Student: The target is an NAD-dependent epimerase/dehydratase domain-containing protein from Bacteroidales.

Target sequence: MKSKILLTGATGYIGYNIAKQLLQTGYSLRFFVRNPKDCILGMNAEIITGDIRCYSDVENAVSGCDYVIHAAGLFTFDELRKEEIYDVNVNGTKNICEAVKKCNIKRLVYGK

Starting nanobody: QVQLQESGGGTVQPGGSLKLSCSAAPEIYLRYSLFGWFRQAPGQEREFVAGIIRTGGKTYYADSVKGRFTISRDNAMNAVYLQMNSVKAEDTAVYYCAATNVITTGGPAEYYPYWGQGTQVTVSS

The two are predicted to dock like this:
């Protein structure tokens, strides 16, 4: 079985570029997104939808994966969404860290 | 508590039409991103029929029903519909509504954690 990587934020600016890079690897991929956009629907990846601020959604997405790349907490220069992005980063990152510990994830990669 | 409720089943002549409805509790409708119709004939496994993504409305169909069946949803009514046109004898089955957050283009049924009780559709002369 190939190692499975969970990517959060695959439809965000930075996350989408990470998603494209990951598709060129041999890893099994899972994307966790709030709203499935057409840009990722054709990708060779399992797509699970949910709210990163909801712990049960995060636990479901993380369960069964080996690695997590948390890209939903990466900031951009898009100031129009600054407050929403900040709230997602705080509560969402807490949920990711808790799920990573509970689901025995081998490595979490994230940005500040 | 009924989480997904199908209605609209019945007997229809070959070549006829029938519209199925799936009513969801608001919290269930908003919780899930992909709604699907499956069907099961006696002695068969549940077969994917059609699916629709709630927010964007993108639709998916089994090859066996393309051009004859149309899936739709009404977000104000928390409902999903299956318009069955030009029905055939092989469309006779129990039809189930199901919901999931795993985006898939057609089954398998194990990706769907929530199911209705089913509604019988019988195509007979």

All structures and outcomes here are computed predictions, not measurements.

Does the nanobody mutant with S33→I and N101→V retain, exceed or fall short of the starting design's binding?

Tutor: It is predicted to fall short, so the start remains the incumbent. Both original side chains hydrogen-bond to T49, on a target strand. Isoleucine and valine cannot make those side-chain bonds, which may be why the mutant has no reliable placement.

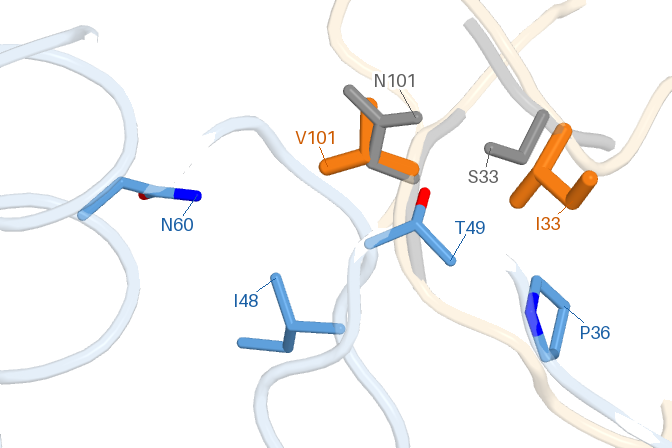
N101→V and S33→I are shown with old side chains in gray, new ones in orange, and target P36, I48, T49 and N60 in blue. Dashes in these pictures mark polar contacts in a single prediction; some don't hold up in repeat predictions, and the text doesn't count them.

Student: Is it a worse binder after G56→L and A109→V?

Tutor: No, it is predicted to bind better, and becomes the incumbent. In CDR2, glycine makes no lasting contact, whereas leucine rests against the target's loop residue K37, plausibly burying more nonpolar surface. Position 109 has no stable contact either way, so leucine is the likelier contributor, though neither substitution is tested alone.

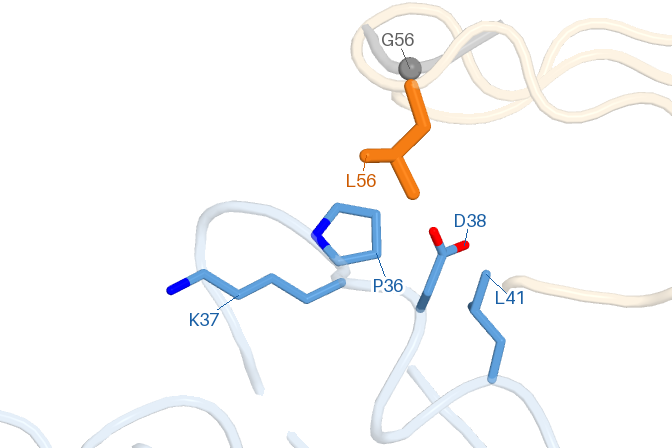
G56→L is shown with target P36, K37, D38 and L41.

Student: How does L56→A with N101→P rank against the incumbent?

Tutor: The incumbent is predicted to bind more strongly. Alanine loses the contact with target K37. In CDR3, proline, which lacks a backbone NH, gives up the bonds to target T49 and meets target L41 and I47 instead, with the nanobody sitting differently.

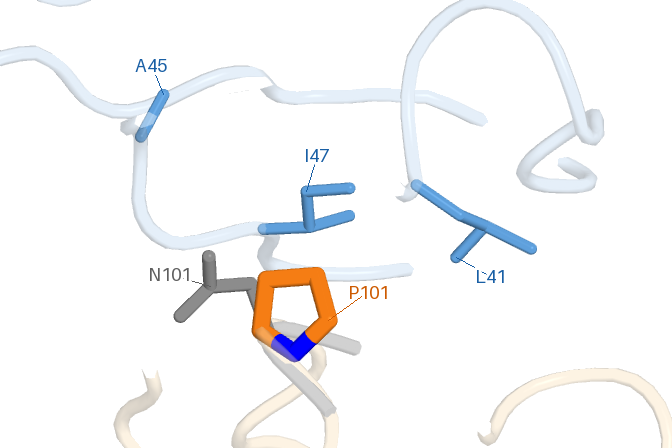
N101→P is shown near target L41, A45 and I47, with the old binder laid onto the new pose.

Student: Do I53→L and N101→Q retain the incumbent's binding?

Tutor: They fall short in the prediction. Leucine in CDR2 still touches target L41. Glutamine keeps the backbone bonds to target T49, but its longer side chain leaves that residue and bonds to target D57. That may be a poor trade, even with binder I103 now reaching target L41.

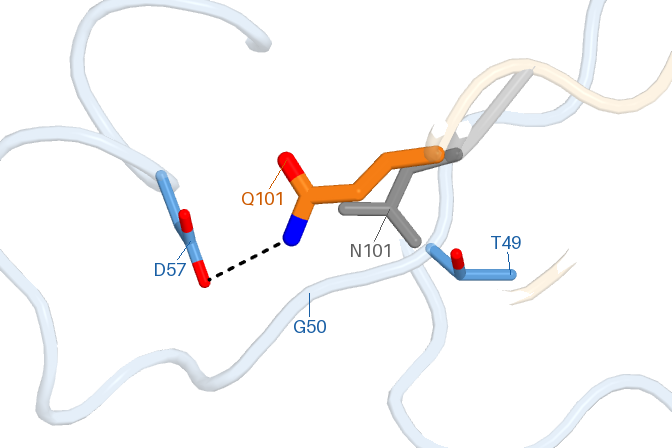
N101→Q is shown with target T49, G50 and D57.

Student: Is binding worse after V102→W and T104→S?

Tutor: No, predicted binding improves, and both CDR3 substitutions carry forward. Valine only grazes the target, while tryptophan's broad ring lies across its strand residues R30, E46 and I48. Serine, unlike threonine, hydrogen-bonds to the target backbone at A45 and I47. Binder L56 also gains target P36, and binder I103 gains target L41. Either substitution could be responsible, or both.

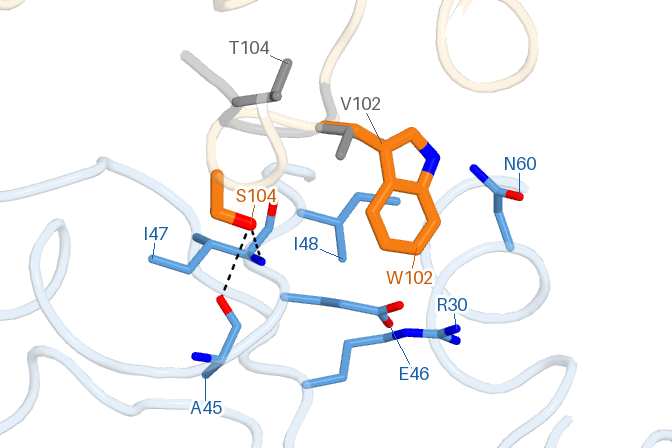
V102→W and T104→S are shown with target R30, A45, E46, I47 and I48.

Student: Which binds more strongly, the incumbent or the mutant with L56→D and S104→D?

Tutor: The incumbent, by a wide predicted margin; the mutant finds no dependable pose. One aspartate replaces leucine against target P36 and K37, and the other replaces serine beside target E46. Lost nonpolar packing and repulsion between acids are plausible causes.

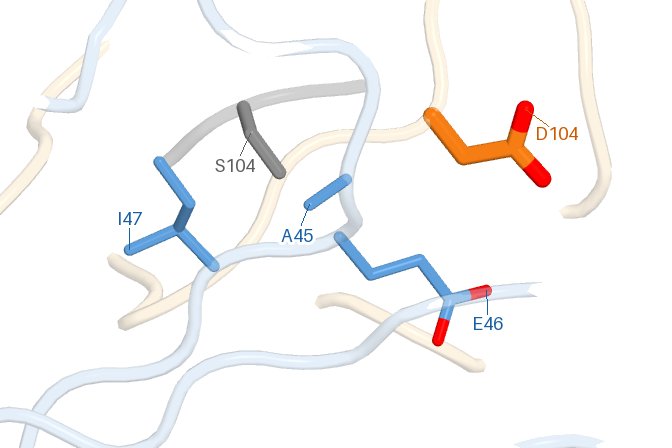
S104→D is shown near target A45, E46 and I47, with the mutant laid onto the earlier pose.

Student: Do W102→I and T105→G match, exceed or fall short of the incumbent?

Tutor: They are expected to fall short. Isoleucine loses target R30 and merely brushes E46, I47 and I48. Binder position 105 has no persistent contact before or after, so losing the large ring seems the likelier cause.

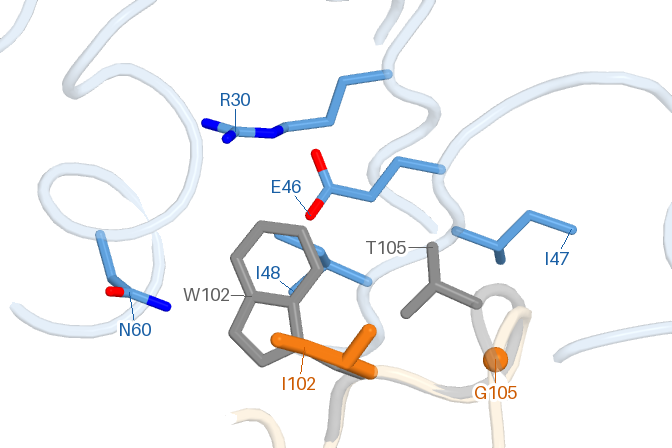
W102→I and T105→G are shown with target R30, E46, I47 and I48.

Student: Is it a worse binder with S33→L and K58→T?

Tutor: Yes, far worse in the prediction, with no convincing docked arrangement. In the incumbent, S33 in CDR1 hydrogen-bonds to target T49, and K58 in CDR2 leans on target L41. Leucine adds bulk and removes the hydroxyl, while threonine has less reach than lysine; either could matter.

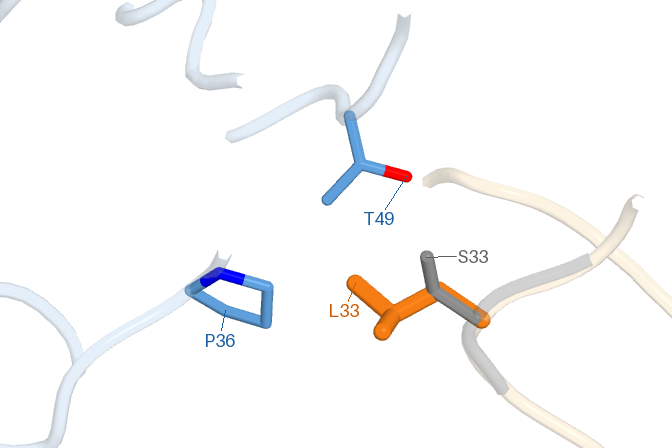
S33→L is shown near target P36 and T49, with the mutant laid onto the earlier pose.

Student: Where do I53→F and S104→K rank against the incumbent?

Tutor: The incumbent is modelled as stronger. Phenylalanine adds target P36, and binder K58 trades target L41 for a salt bridge with D38. But binder L56 loses its packing, and K104, though touching target E46, lacks serine's bonds to the target backbone. Those losses apparently outweigh the gains.

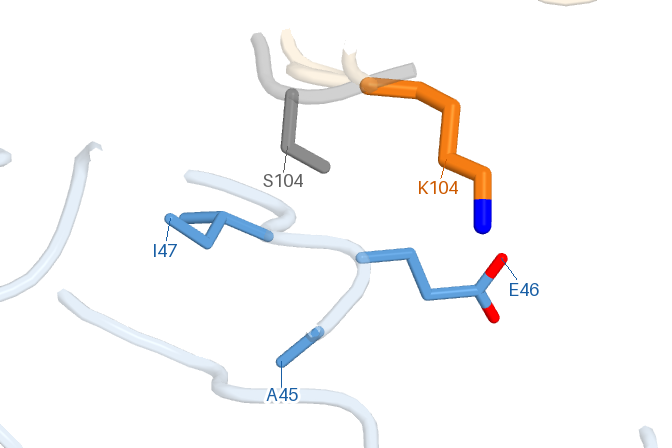
S104→K is shown with target A45, E46 and I47.

Student: Does the mutant with G106→P and Y111→R retain the incumbent's binding?

Tutor: It is predicted to exceed it, and takes over as incumbent. Tyrosine hardly reaches target E46, whereas arginine forms a salt bridge with it, despite lying near the target's positive R30. Proline, like glycine, has no regular contact, but might stiffen CDR3. Their contributions cannot be separated.

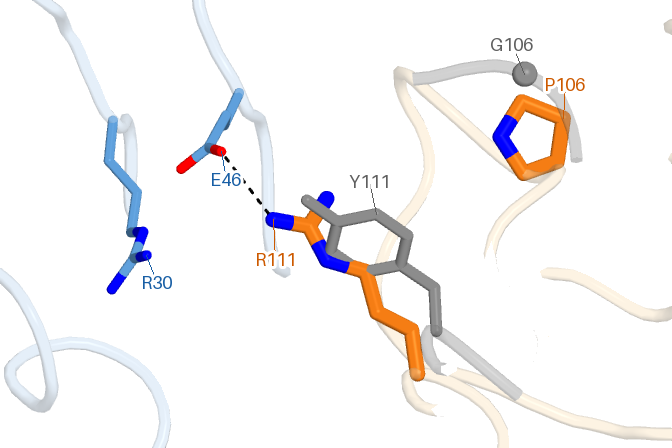
Y111→R and G106→P are shown with target R30 and E46.

Student: Is binding worse after W102→Y and S104→M?

Tutor: Yes, predicted binding is much worse. The smaller ring keeps target E46 and I48 but loses R30. Methionine has no hydroxyl to bond with the target backbone at A45 and I47, and binder I103 slips off target L41. CDR3 seems to loosen at several points.

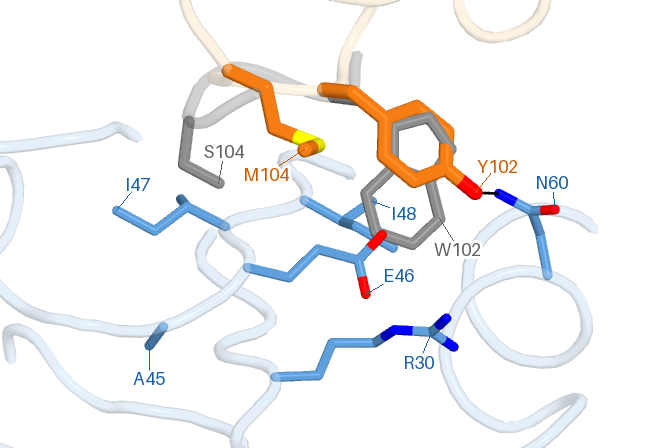
W102→Y and S104→M are shown with target R30, A45, E46, I47 and I48.

Student: Which is stronger, the mutant with L56→S and N101→K or the incumbent?

Tutor: The incumbent is predicted to be far stronger. Serine gives up leucine's packing, which now spans target P36, K37 and L41. Lysine keeps the backbone bonds to target T49 and gains a salt bridge with D57, but loses asparagine's side-chain hydrogen bond. The new charge pair does not appear to compensate.

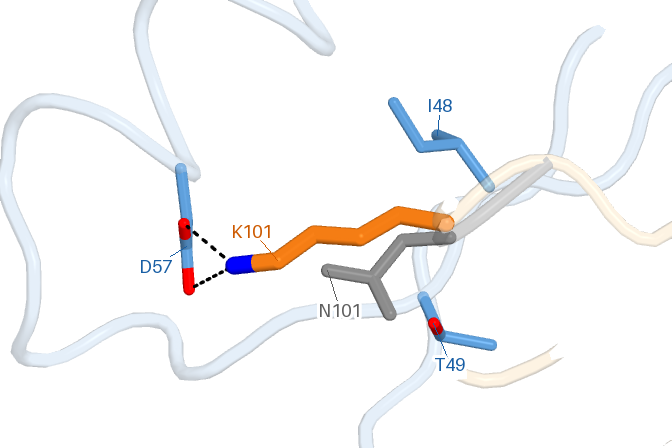
N101→K is shown with target I48, T49 and D57.

Student: Do W102→Y and I103→L retain, exceed or fall short of the incumbent's binding?

Tutor: They fall far short in the prediction. Of tryptophan's target partners, tyrosine keeps only I48. Leucine preserves the backbone bond to target I47 but misses L41, and binder S104 stops packing against target I47. Both substitutions are conservative, suggesting that exact shape matters here.

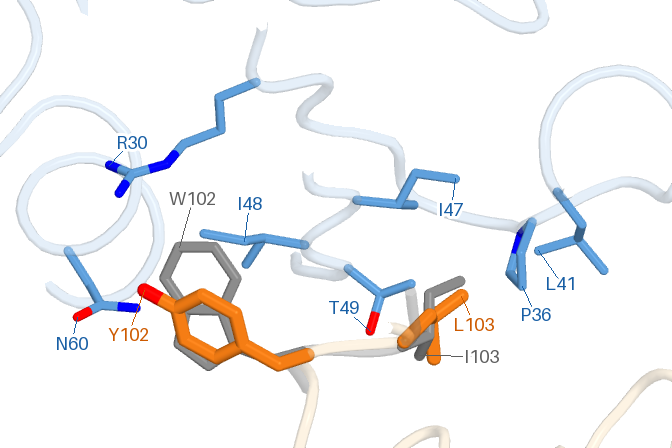
I103→L and W102→Y are shown with target R30, P36, L41, I47, I48 and T49.

Student: Is it a worse binder after L56→T and W102→I?

Tutor: Yes, it is expected to be much worse. Threonine only skims target P36 and D38, and isoleucine keeps I48 without R30 or E46. Binder R111 is no longer close to the like-charged target R30, but any relief seems small beside the lost packing.

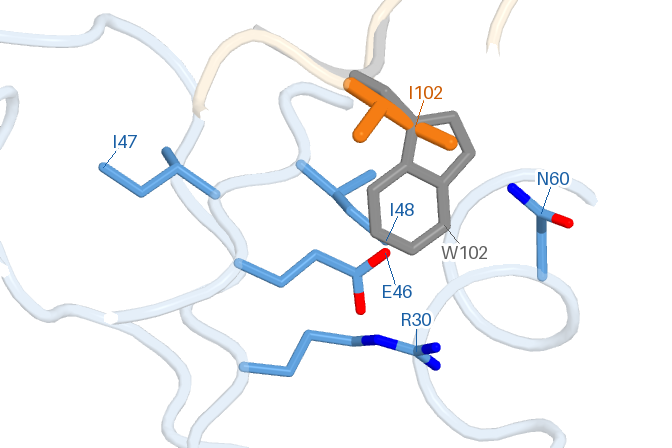
W102→I is shown with target R30, E46, I47 and I48.

Student: How do N101→S and R111→W rank against the incumbent?

Tutor: Far below it in computed binding. Serine keeps the backbone bonds to target T49 but loses the side-chain bond and packing, perhaps because it is too short. Uncharged tryptophan forfeits the salt bridge with target E46 and finds no stable contact in return.

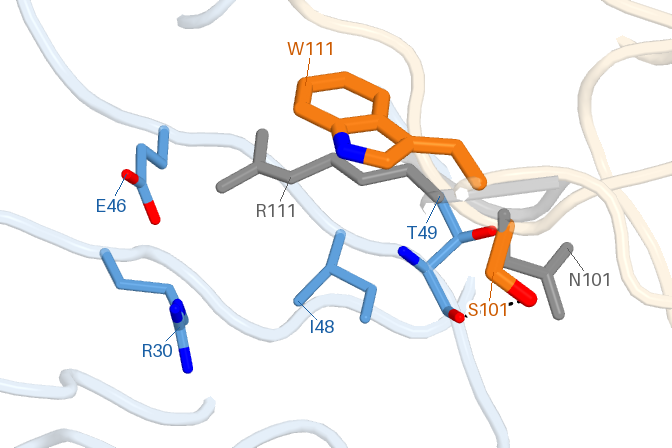
N101→S and R111→W are shown with target R30, E46, I48 and T49.

Student: Is the incumbent's binding retained with K58→T and I103→Y?

Tutor: No, predicted binding falls far short, and the mutant cannot be placed reliably. Binder I103 nestles among target P36, L41, I47 and T49, where tyrosine may be too bulky. Replacing K58 could also cost its contact with target L41.

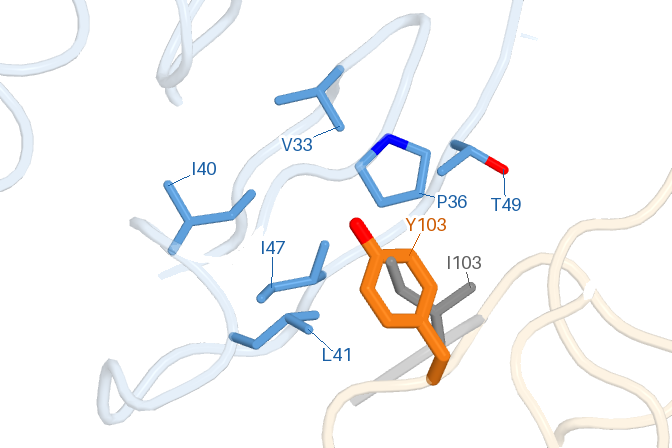
I103→Y is shown with target V33, P36, I40, L41, I47 and T49.

Student: Is binding worse after L56→G and W102→I?

Tutor: Yes, far worse as modelled. Glycine has no side chain to cover target P36, K37 and L41, and isoleucine again holds only I48. Packing shrinks on two separate patches, which probably explains the drop.

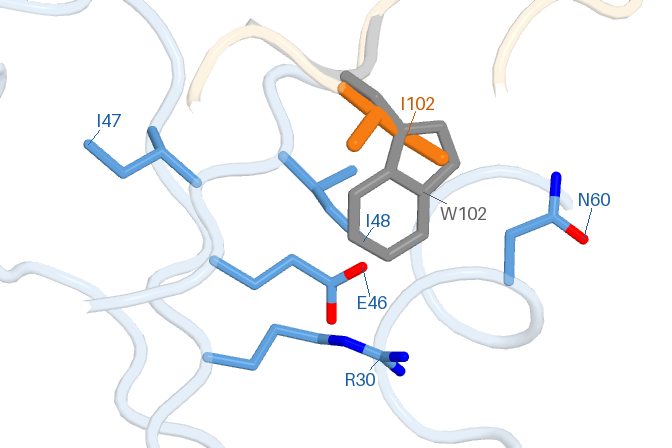
W102→I is shown with target R30, E46, I47, I48 and N60.

Student: Which binds more strongly, the incumbent or the mutant with T55→Y and N101→I?

Tutor: The prediction strongly favors the incumbent and gives the mutant no trustworthy pose. T55 in CDR2 only grazes target P36, so tyrosine's effect is unclear. Isoleucine cannot supply asparagine's side-chain bond to target T49, a plausible cause.

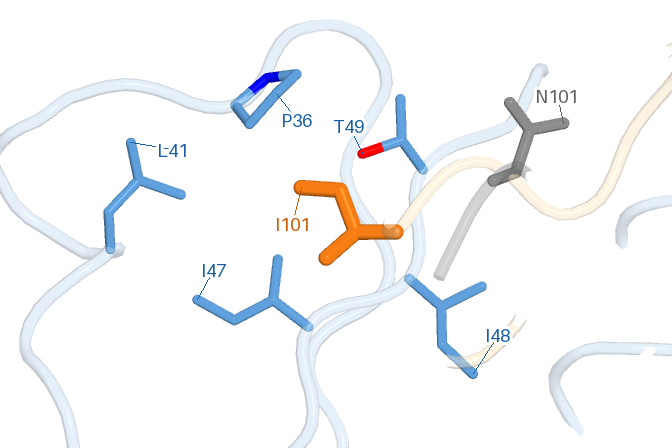
N101→I is shown with target P36, L41, I47, I48 and T49.

Student: Which design is best overall?

Tutor: The one carrying G56→L, V102→W, T104→S, G106→P, A109→V and Y111→R. It is predicted to bind far better than the start, with moderate confidence in its modelled interface.

Its sequence is: QVQLQESGGGTVQPGGSLKLSCSAAPEIYLRYSLFGWFRQAPGQEREFVAGIIRTLGKTYYADSVKGRFTISRDNAMNAVYLQMNSVKAEDTAVYYCAATNWISTPGPVERYPYWGQGTQVTVSS

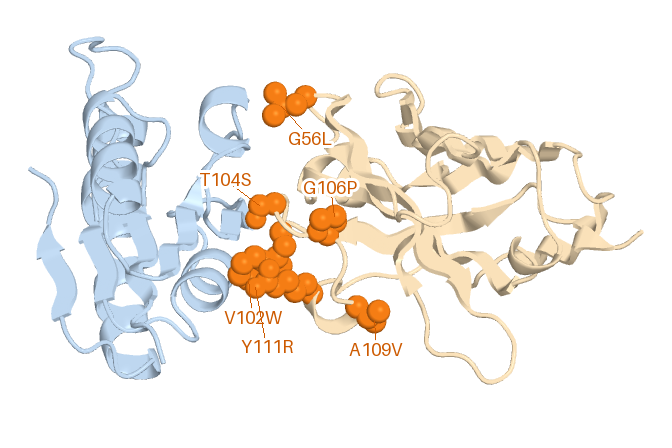
The whole final complex is shown with the target pale blue, the binder pale orange, and side chains that differ from the start as orange spheres.

Student: What does this target want from a binder?

Tutor: The predictions favor a CDR3 that pairs its backbone with target I47 and T49, through binder I103 and N101. They prefer asparagine at 101 for its side-chain bond to target T49, broad tryptophan at 102 over the target's strands, snug isoleucine at 103, and small serine at 104 to bond with the target backbone.

Around that core, they favor binder S33 bonding to target T49, and the nonpolar parts of binder I53, L56 and K58 covering target L41, with the leucine extending to P36 and K37. Binder R111 pairs with target E46, and binder R31, never varied, with target D57.

They disfavor replacing N101, shrinking 56 or 102, reshaping 103, and putting long or charged side chains at 104. Since the substitutions come in pairs, each single-position preference is an inference. Overall, the predictions reward adding contacts around the core while keeping its hydrogen bonds and packing intact.